# Designing a minibinder against a Pedobacter tRNA methyltransferase

Our target was tRNA (guanine(46)-N(7))-methyltransferase from Pedobacter.

Target sequence: MEQEITMIDNFSSDAAFDSLYSLRAQQLSSIHWTPIEVAKKAAAYLTGGPAGKNILDIGSGVGKFCIVGGHIFPDHIFHGVEQRKALIDEAIIAQNATNTPNVHFIHANFNELDMDKYDHIYFYNSFSENLFHYKPIDNLIDCSEAIYNEYLSLFYEILEDKPSGTRVATFHCDDNYIPPSYKRVQHVTGESLKLWIKQ

Starting binder sequence: NEEARKFAKEVYLRDYGSGKEVAEALEKLYEIAKNSEGEDKELFKAYLEKVLYHAAQRFHKEGNMESFRKLAEKLEEVLQ

This is the structural model for those sequences.
Amino acid sequence: MEQEITMIDNFSSDAAFDSLYSLRAQQLSSIHWTPIEVAKKAAAYLTGGPAGKNILDIGSGVGKFCIVGGHIFPDHIFHGVEQRKALIDEAIIAQNATNTPNVHFIHANFNELDMDKYDHIYFYNSFSENLFHYKPIDNLIDCSEAIYNEYLSLFYEILEDKPSGTRVATFHCDDNYIPPSYKRVQHVTGESLKLWIKQ
Amino acid sequence: NEEARKFAKEVYLRDYGSGKEVAEALEKLYEIAKNSEGEDKELFKAYLEKVLYHAAQRFHKEGNMESFRKLAEKLEEVLQ
């Protein structure tokens, strides 16, 4: 028997964490993967209040934010909603491999969720994939823009409806999609990770 | 090398004020990826792709998706 199975610390780097996933999953979601240090910072902010809060990742992909956050903050509950079944399947495999029982994945469109169940929100703007077709995909741009605008409008309405004290962390999200009822908590000029609190 | 890896990560973590600014950053990352080999090339291609996808929202906000598509086509040589 191998005297010690050398355990890769999947949380030590992006490369170590991303090795949990198949090459196909890495290709399918390469543009939506939260860097591990961003996930740590966002999770720390979203868990900064009382324990036991429910944190929702809208468009969770392969679940990297949720799994990193759940590992570091076991007294909070992380939920990821994702439409693509293949990405959900990869997220569950990675969850099992990292033993993060406080993490839950929801195979659904985020417009189907009861948002009252979730206290704080992480959002990595994955909606821009509806705008991006550098491979030759003709005639999709008009529908893609309509889908993009619809999802951002819904995101705005969800945030508007949350109670005072709601914490939001956004990554690569234009400030225009955050309602003026939210205040930027920490200003770091030019940083894509932004931290918000509802007034 | 370490400097290039640090640069690529900083480009990805940065919020750009215009399509032009993100396009300039993409051009630099493109040159790094083009001139790299092996695992480094795959790393820089991944960063290039990530930044390019997020640039789309900036160009969309500016009403200039035509320029975005031209930029994406130019960078496709490395992403292939």

All the structures and effects that follow were computed, and none was measured in an experiment.

## 1. Aspartate 15 to proline

We began with the binder's aspartate 15 to proline, which was predicted to impair binding severely. From its loop, Asp15 had made backbone hydrogen bonds to the target's Gly190 and Ser192 and a salt bridge to Lys194. Proline has no charge and no backbone NH, and it restricts a loop's shape, so it probably could not sustain that arrangement. The mutant could not be placed reliably on the target, and the starting design remained the running best.

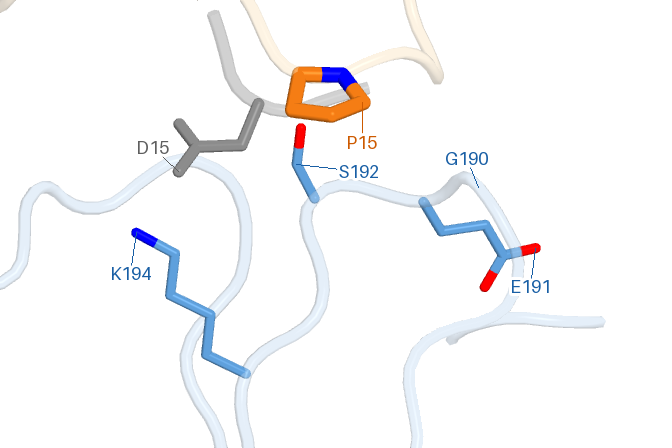
Aspartate 15 to proline near the target's Gly190, Ser192 and Lys194, with the old side chain gray, the new one orange and target residues blue. In every panel, a dashed line is a polar contact in that particular model; only those that persist from model to model count as bonds in the text.

## 2. Alanine 72 to valine

Changing alanine 72 to valine, in helix 4, was predicted to be neutral. The alanine had only grazed the target's Phe132, whereas valine rested against it. That ring already had the binder's Leu52, Tyr53 and Phe68 for company, so perhaps a little more hydrocarbon had little to add. We kept alanine.

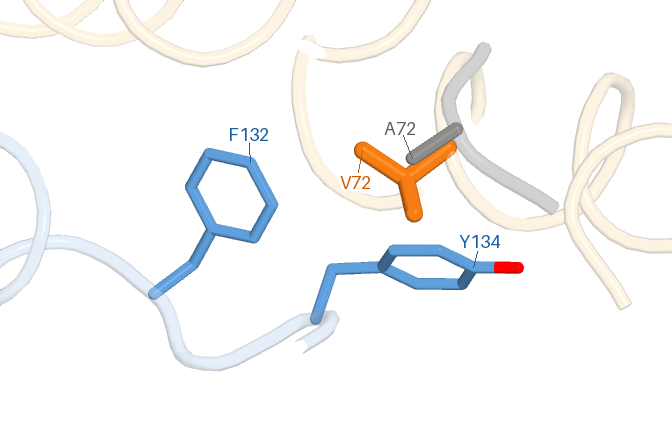
Alanine 72 to valine, with the target's Phe132 and Tyr134.

## 3. Tyrosine 53 to isoleucine, histidine 54 to tyrosine

Next came neighbors in helix 3, tyrosine 53 to isoleucine and histidine 54 to tyrosine, and computed binding went up. Tyr53 had lain against the target's Ile31, Phe132 and Tyr134. Isoleucine kept Ile31 and Phe132, left Tyr134, and reached Ser128 and Glu129, with a backbone hydrogen bond to Ser128. Tyr54 stayed against the target's His172 but lost the histidine's hydrogen bond and packing with Tyr124.

The compact isoleucine may have let the helix settle more snugly, although we could not divide the credit between the changes. The pair became the running best, despite the loss of some hydrogen bonds to the target's Ser192.

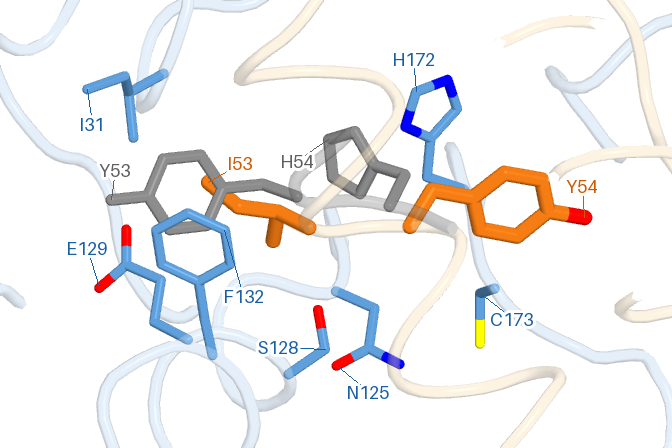
Tyrosine 53 to isoleucine and histidine 54 to tyrosine, with target residues including Ile31, Ser128, Glu129, Phe132 and His172.

## 4. Leucine 13 to valine, isoleucine 53 to phenylalanine

With leucine 13 to valine and isoleucine 53 to phenylalanine, computed binding barely moved. In helix 1, the shorter valine no longer reached the target's Phe171, though its backbone still bonded to Ser192. Phe53 kept the target's Glu129 and Phe132 but let go of Ile31. Meanwhile, the binder's Gln57 gained packing against Asn125 and Ser128, which may have offset those losses. Neither change was retained.

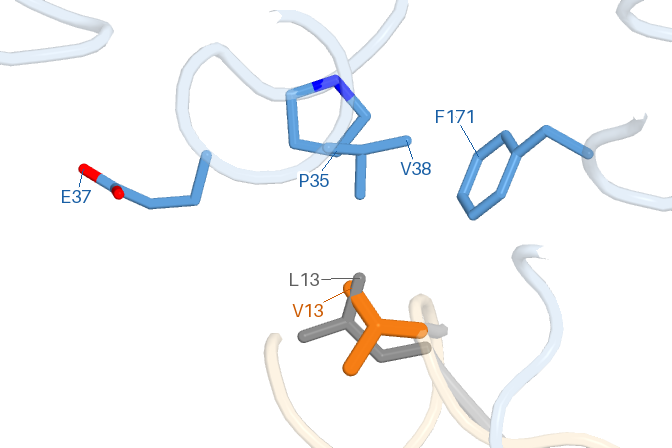
Leucine 13 to valine, with the target's Pro35, Glu37, Val38 and Phe171.

## 5. Lysine 50 to alanine

Lysine 50 to alanine, in helix 3, was expected to enhance affinity. The lysine had leaned on the target's Ser30, while alanine merely brushed Tyr124 and His172. Elsewhere, the binder's Gln57 picked up the target's Cys173, and Ile53 lost its hydrogen bond to Ser128.

Why would less side chain help? The contacts gave no clear answer. Alanine favors helices, and confining a flexible lysine without a charged partner may have cost more than it returned. Ala50 joined the running best.

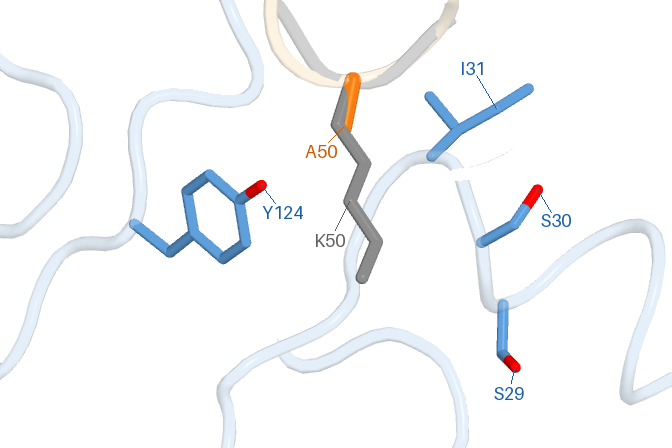
Lysine 50 to alanine, with the target's Ser29, Ser30, Ile31 and Tyr124.

## 6. Leucine 13 to isoleucine, arginine 14 to lysine, arginine 69 to methionine

This mutant combined leucine 13 to isoleucine, arginine 14 to lysine and arginine 69 to methionine, and the calculation disfavored it. Ile13 traded the target's Phe171 for Glu191, a less natural partner for a hydrocarbon. Lys14, in the loop, only skimmed the target, as arginine had, and Met69 in helix 4 lost a faint contact with the target's Ile141. The binder's Asp15 also stopped packing against Lys194. This mutant alone could not tell us which change mattered, and we set it aside.

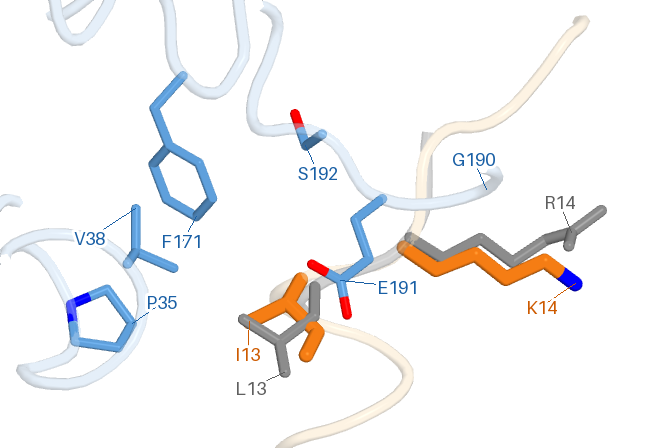
Leucine 13 to isoleucine and arginine 14 to lysine, with target residues including Phe171, Gly190, Glu191 and Ser192.

## 7. Arginine 14 to lysine

On its own, arginine 14 to lysine was predicted to be deleterious. Both side chains were positive, both made only glancing contact with the target's Gly190 and Ser192, and the binder's Ile53 even regained its hydrogen bond to Ser128. The contacts therefore did not explain the decline, and Arg14 stayed.

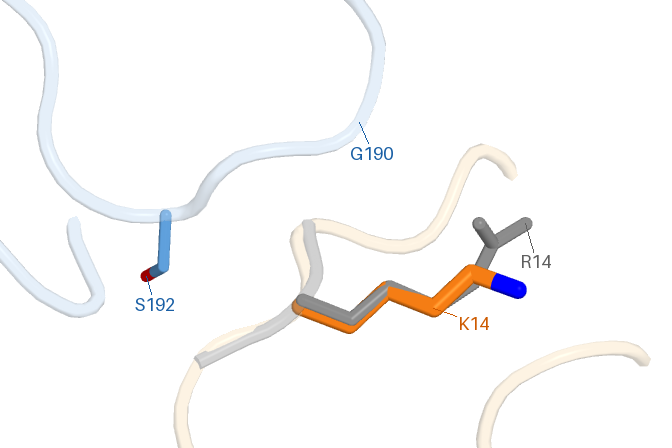
Arginine 14 to lysine, with the target's Gly190 and Ser192.

## 8. Leucine 13 to isoleucine

Computed binding went down when leucine 13 to isoleucine was made alone. The backbone bond to the target's Ser192 survived, but the packing on Phe171 did not. The binder's Gln57 also lost Cys173, and its Arg58 came near the target's Lys194, a meeting of like charges. Since the valine mutant had lost Phe171 without a net penalty, these wider shifts may have contributed. We kept leucine.

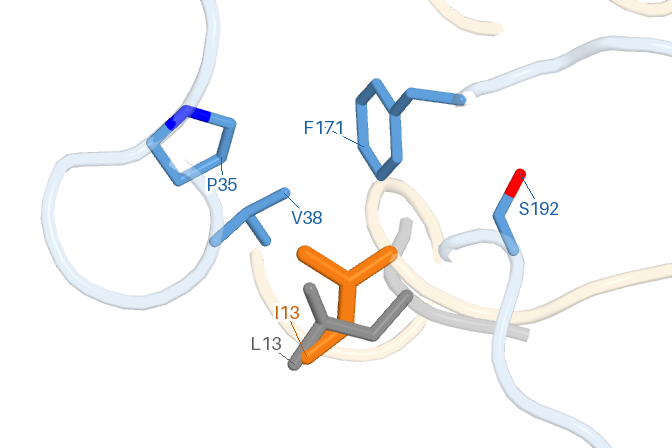
Leucine 13 to isoleucine, with the target's Pro35, Val38, Phe171 and Ser192.

## 9. Glutamine 57 to methionine, arginine 58 to phenylalanine, lysine 61 to isoleucine

Further along helix 3, glutamine 57 to methionine, arginine 58 to phenylalanine and lysine 61 to isoleucine were together predicted to improve binding. Gln57 had hydrogen-bonded to the target's Asn125 and to the backbone of His172 and Asp174, while Arg58 and Lys61 had formed salt bridges with Asp174. All of those bonds disappeared. Instead, Met57 lay along His172, Cys173, Asp174 and Tyr177, Ile61 packed against Asp174 and Tyr177, and Phe58 just brushed Asp174. The binder's His60 also gained a hydrogen bond to Asn149.

Exposed salt bridges compete with water, so covering this surface with nonpolar side chains may have been worth more. No change was tested singly, and all three entered the running best.

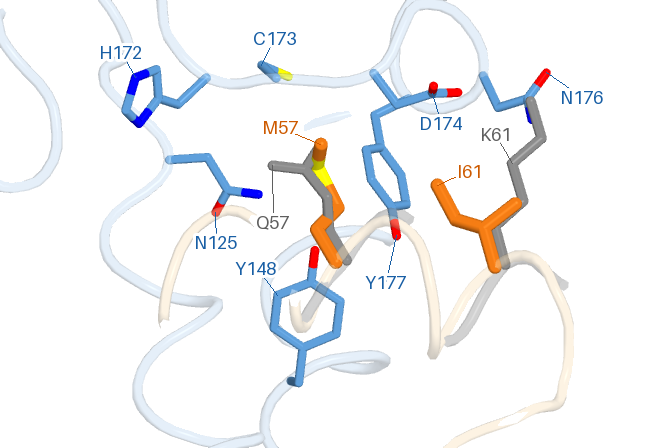
Glutamine 57 to methionine and lysine 61 to isoleucine, with target residues including Asn125, His172, Cys173, Asp174 and Tyr177.

## 10. Tyrosine 54 to threonine, alanine 56 to threonine, phenylalanine 58 to tryptophan

Tyrosine 54 to threonine, alanine 56 to threonine and phenylalanine 58 to tryptophan were strongly disfavored by the calculation. In the running best, Tyr54 packed on the target's His172 and hydrogen-bonded to Ser192, Ala56 sat against Leu131, and Phe58 was peripheral. The mutant had no dependable bound structure, so we could only infer causes. Threonine lacks tyrosine's reach, is bulkier than alanine, and suits helices poorly. We discarded these changes.

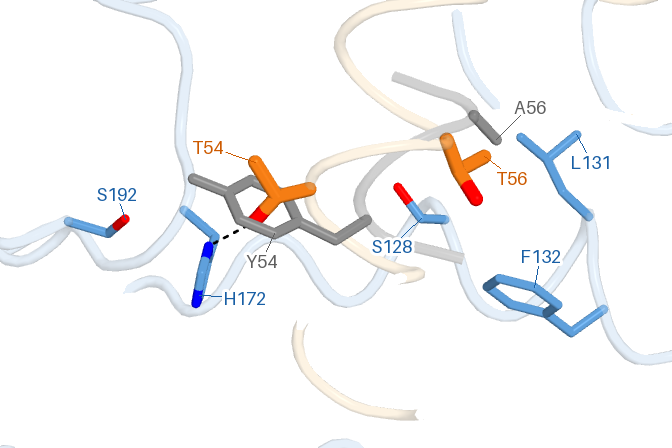
Alanine 56 to threonine and tyrosine 54 to threonine, with target residues including Leu131, His172 and Ser192.

## 11. Arginine 14 to tyrosine, phenylalanine 68 to leucine

We then came to arginine 14 to tyrosine with phenylalanine 68 to leucine, a pair expected to reduce affinity sharply. Tyr14 lost even the arginine's light contact with the target. In helix 4, Phe68 had packed on the target's Phe132, whereas leucine met Ile141 instead. Losing that aromatic pairing was a plausible cost, but replacing Arg14 had already been disfavored, so either change could have contributed. The running best stood.

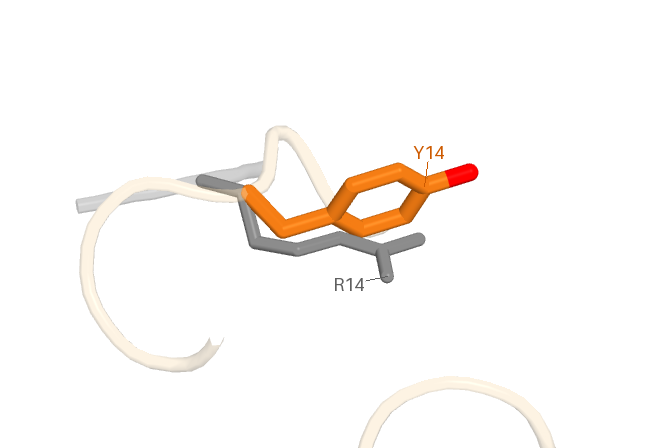
Arginine 14 to tyrosine, with the old binder laid onto the new pose and no target residue near enough to be drawn.

## 12. Leucine 13 to isoleucine, glutamate 73 to aspartate

Leucine 13 to isoleucine returned, now with glutamate 73 to aspartate, and the predicted effect was neutral. Ile13 again left the target's Phe171, but this time it found Pro35, Glu37 and Val38, keeping its backbone bond to Ser192. Position 73, in helix 4, had no lasting target contact with either residue. The new packing may have compensated, a reminder that one change can fare differently in a different background. Neither was carried forward.

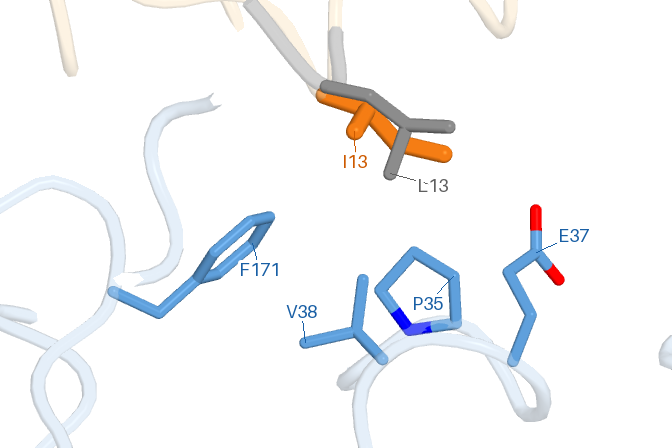
Leucine 13 to isoleucine, with the target's Pro35, Glu37, Val38 and Phe171.

## 13. Isoleucine 53 to valine, alanine 72 to glycine, glutamate 73 to alanine

Trimming isoleucine 53 to valine, alanine 72 to glycine and glutamate 73 to alanine left computed binding about where it was. Valine still packed against the target's Ile31, Ser128, Glu129 and Phe132, though without the hydrogen bond to Ser128. Gly72 gave up Phe132, Ala73 stayed clear of the target, and the binder's Glu49 gained contact with Ile31. Preserving the packing at position 53 was apparently enough. We stayed with the running best.

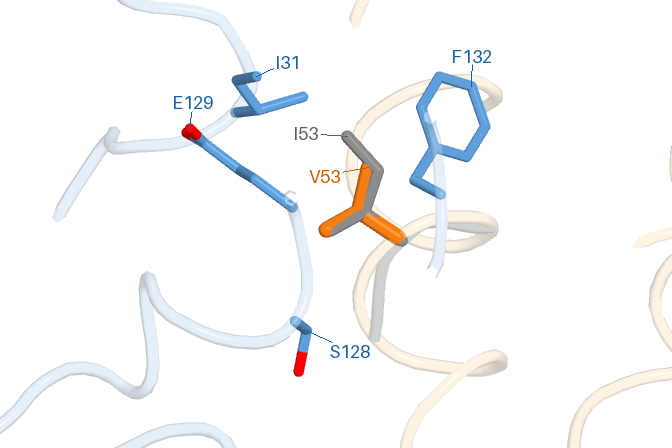
Isoleucine 53 to valine, with the target's Ile31, Ser128, Glu129 and Phe132.

## 14. Tyrosine 54 to lysine, alanine 72 to leucine

For tyrosine 54 to lysine with alanine 72 to leucine, computed binding dropped steeply. Lys54 still reached the target's His172 and Ser192 and hydrogen-bonded to both, while Leu72, despite its size, hardly met Phe132. The binder's loop contacts also shifted: Asp15 lost Gly190 and its salt bridge to Lys194, bonding to His187 instead. That lost anchor may explain the drop, but we could not assign it to either change, and we kept neither.

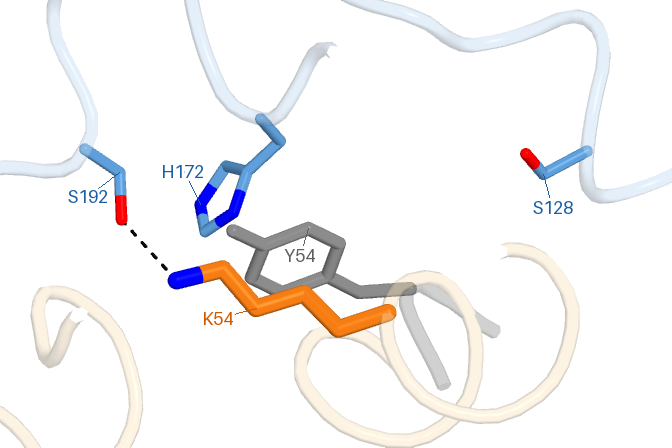
Tyrosine 54 to lysine, with the target's Ser128, His172 and Ser192.

## 15. Tyrosine 12 to aspartate, aspartate 15 to asparagine, arginine 69 to isoleucine

Tyrosine 12 to aspartate, aspartate 15 to asparagine and arginine 69 to isoleucine were predicted to be highly deleterious. From helix 1, Tyr12 had packed against the target's Pro35, Phe171 and His172 and hydrogen-bonded to Tyr124 and the backbone of Trp33. A short, charged aspartate could hardly fill that space, and neutral Asn15 could not form the salt bridge to Lys194. Arg69 had made no persistent contact, making it the least likely cause. No reliable complex emerged, and the running best was unchanged.

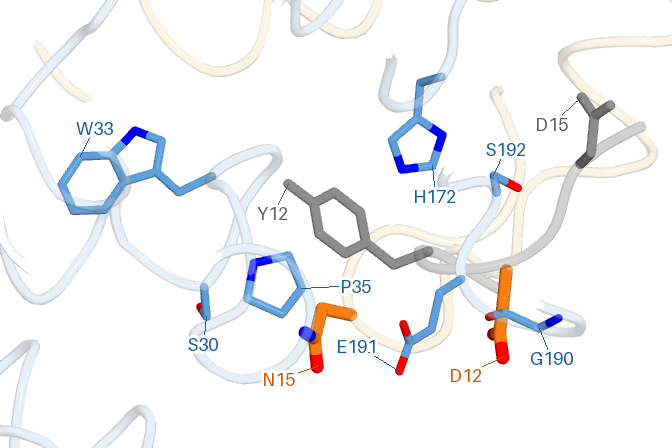
Tyrosine 12 to aspartate and aspartate 15 to asparagine, with target residues including Trp33, Pro35, His172, Gly190 and Ser192.

## What this target wants from a binder

The overall best was mutant 9, which carried Ala50, Ile53, Tyr54, Met57, Phe58 and Ile61. Its interface was modelled with confidence, and its predicted binding was far better than that of the starting design.

Final binder sequence: NEEARKFAKEVYLRDYGSGKEVAEALEKLYEIAKNSEGEDKELFKAYLEAVLIYAAMFFHIEGNMESFRKLAEKLEEVLQ

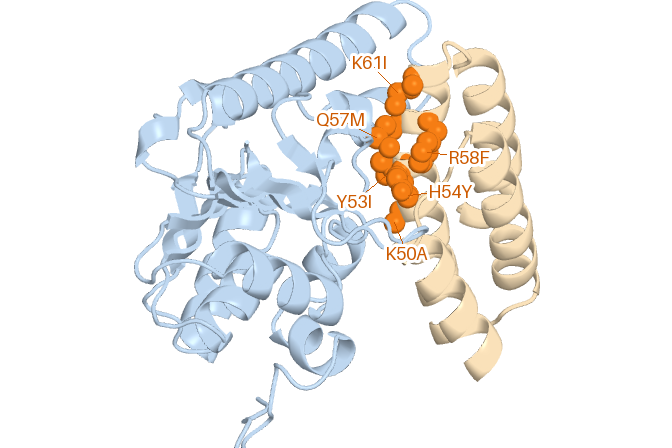
The final complex, with the target pale blue, the binder pale orange and the side chains that differ from the start as orange spheres.

At one end of the binder, the predictions favored an aromatic, hydrogen-bonding Tyr12 against the target's Pro35, Phe171 and His172, and an acidic Asp15 beside Gly190 and Lys194. Between them, nothing tried improved on Leu13 or Arg14.

Along helix 3, they favored a small residue at 50, a hydrophobic one at 53, and tyrosine at 54 reaching the target's His172 and Ser192. Nonpolar residues at 57, 58 and 61 were preferred, as a group, to the polar set around the target's Asp174. The target's Leu131 was covered by the binder's Ala56, His60 and Met65, with His60 also bonding to Glu145 and Asn149. Its Phe132 was covered by Leu52, Ile53, Phe68 and Ala72.

The predictions argued most directly against proline at binder position 15 and lysine at 14, and against isoleucine at 13 in some backgrounds. Mutants that replaced Tyr12, Tyr54 or Phe68 also fared much worse, though always alongside other changes. Overall, the calculation favored keeping the loop's polar anchor intact while fitting nonpolar side chains closely along helix 3.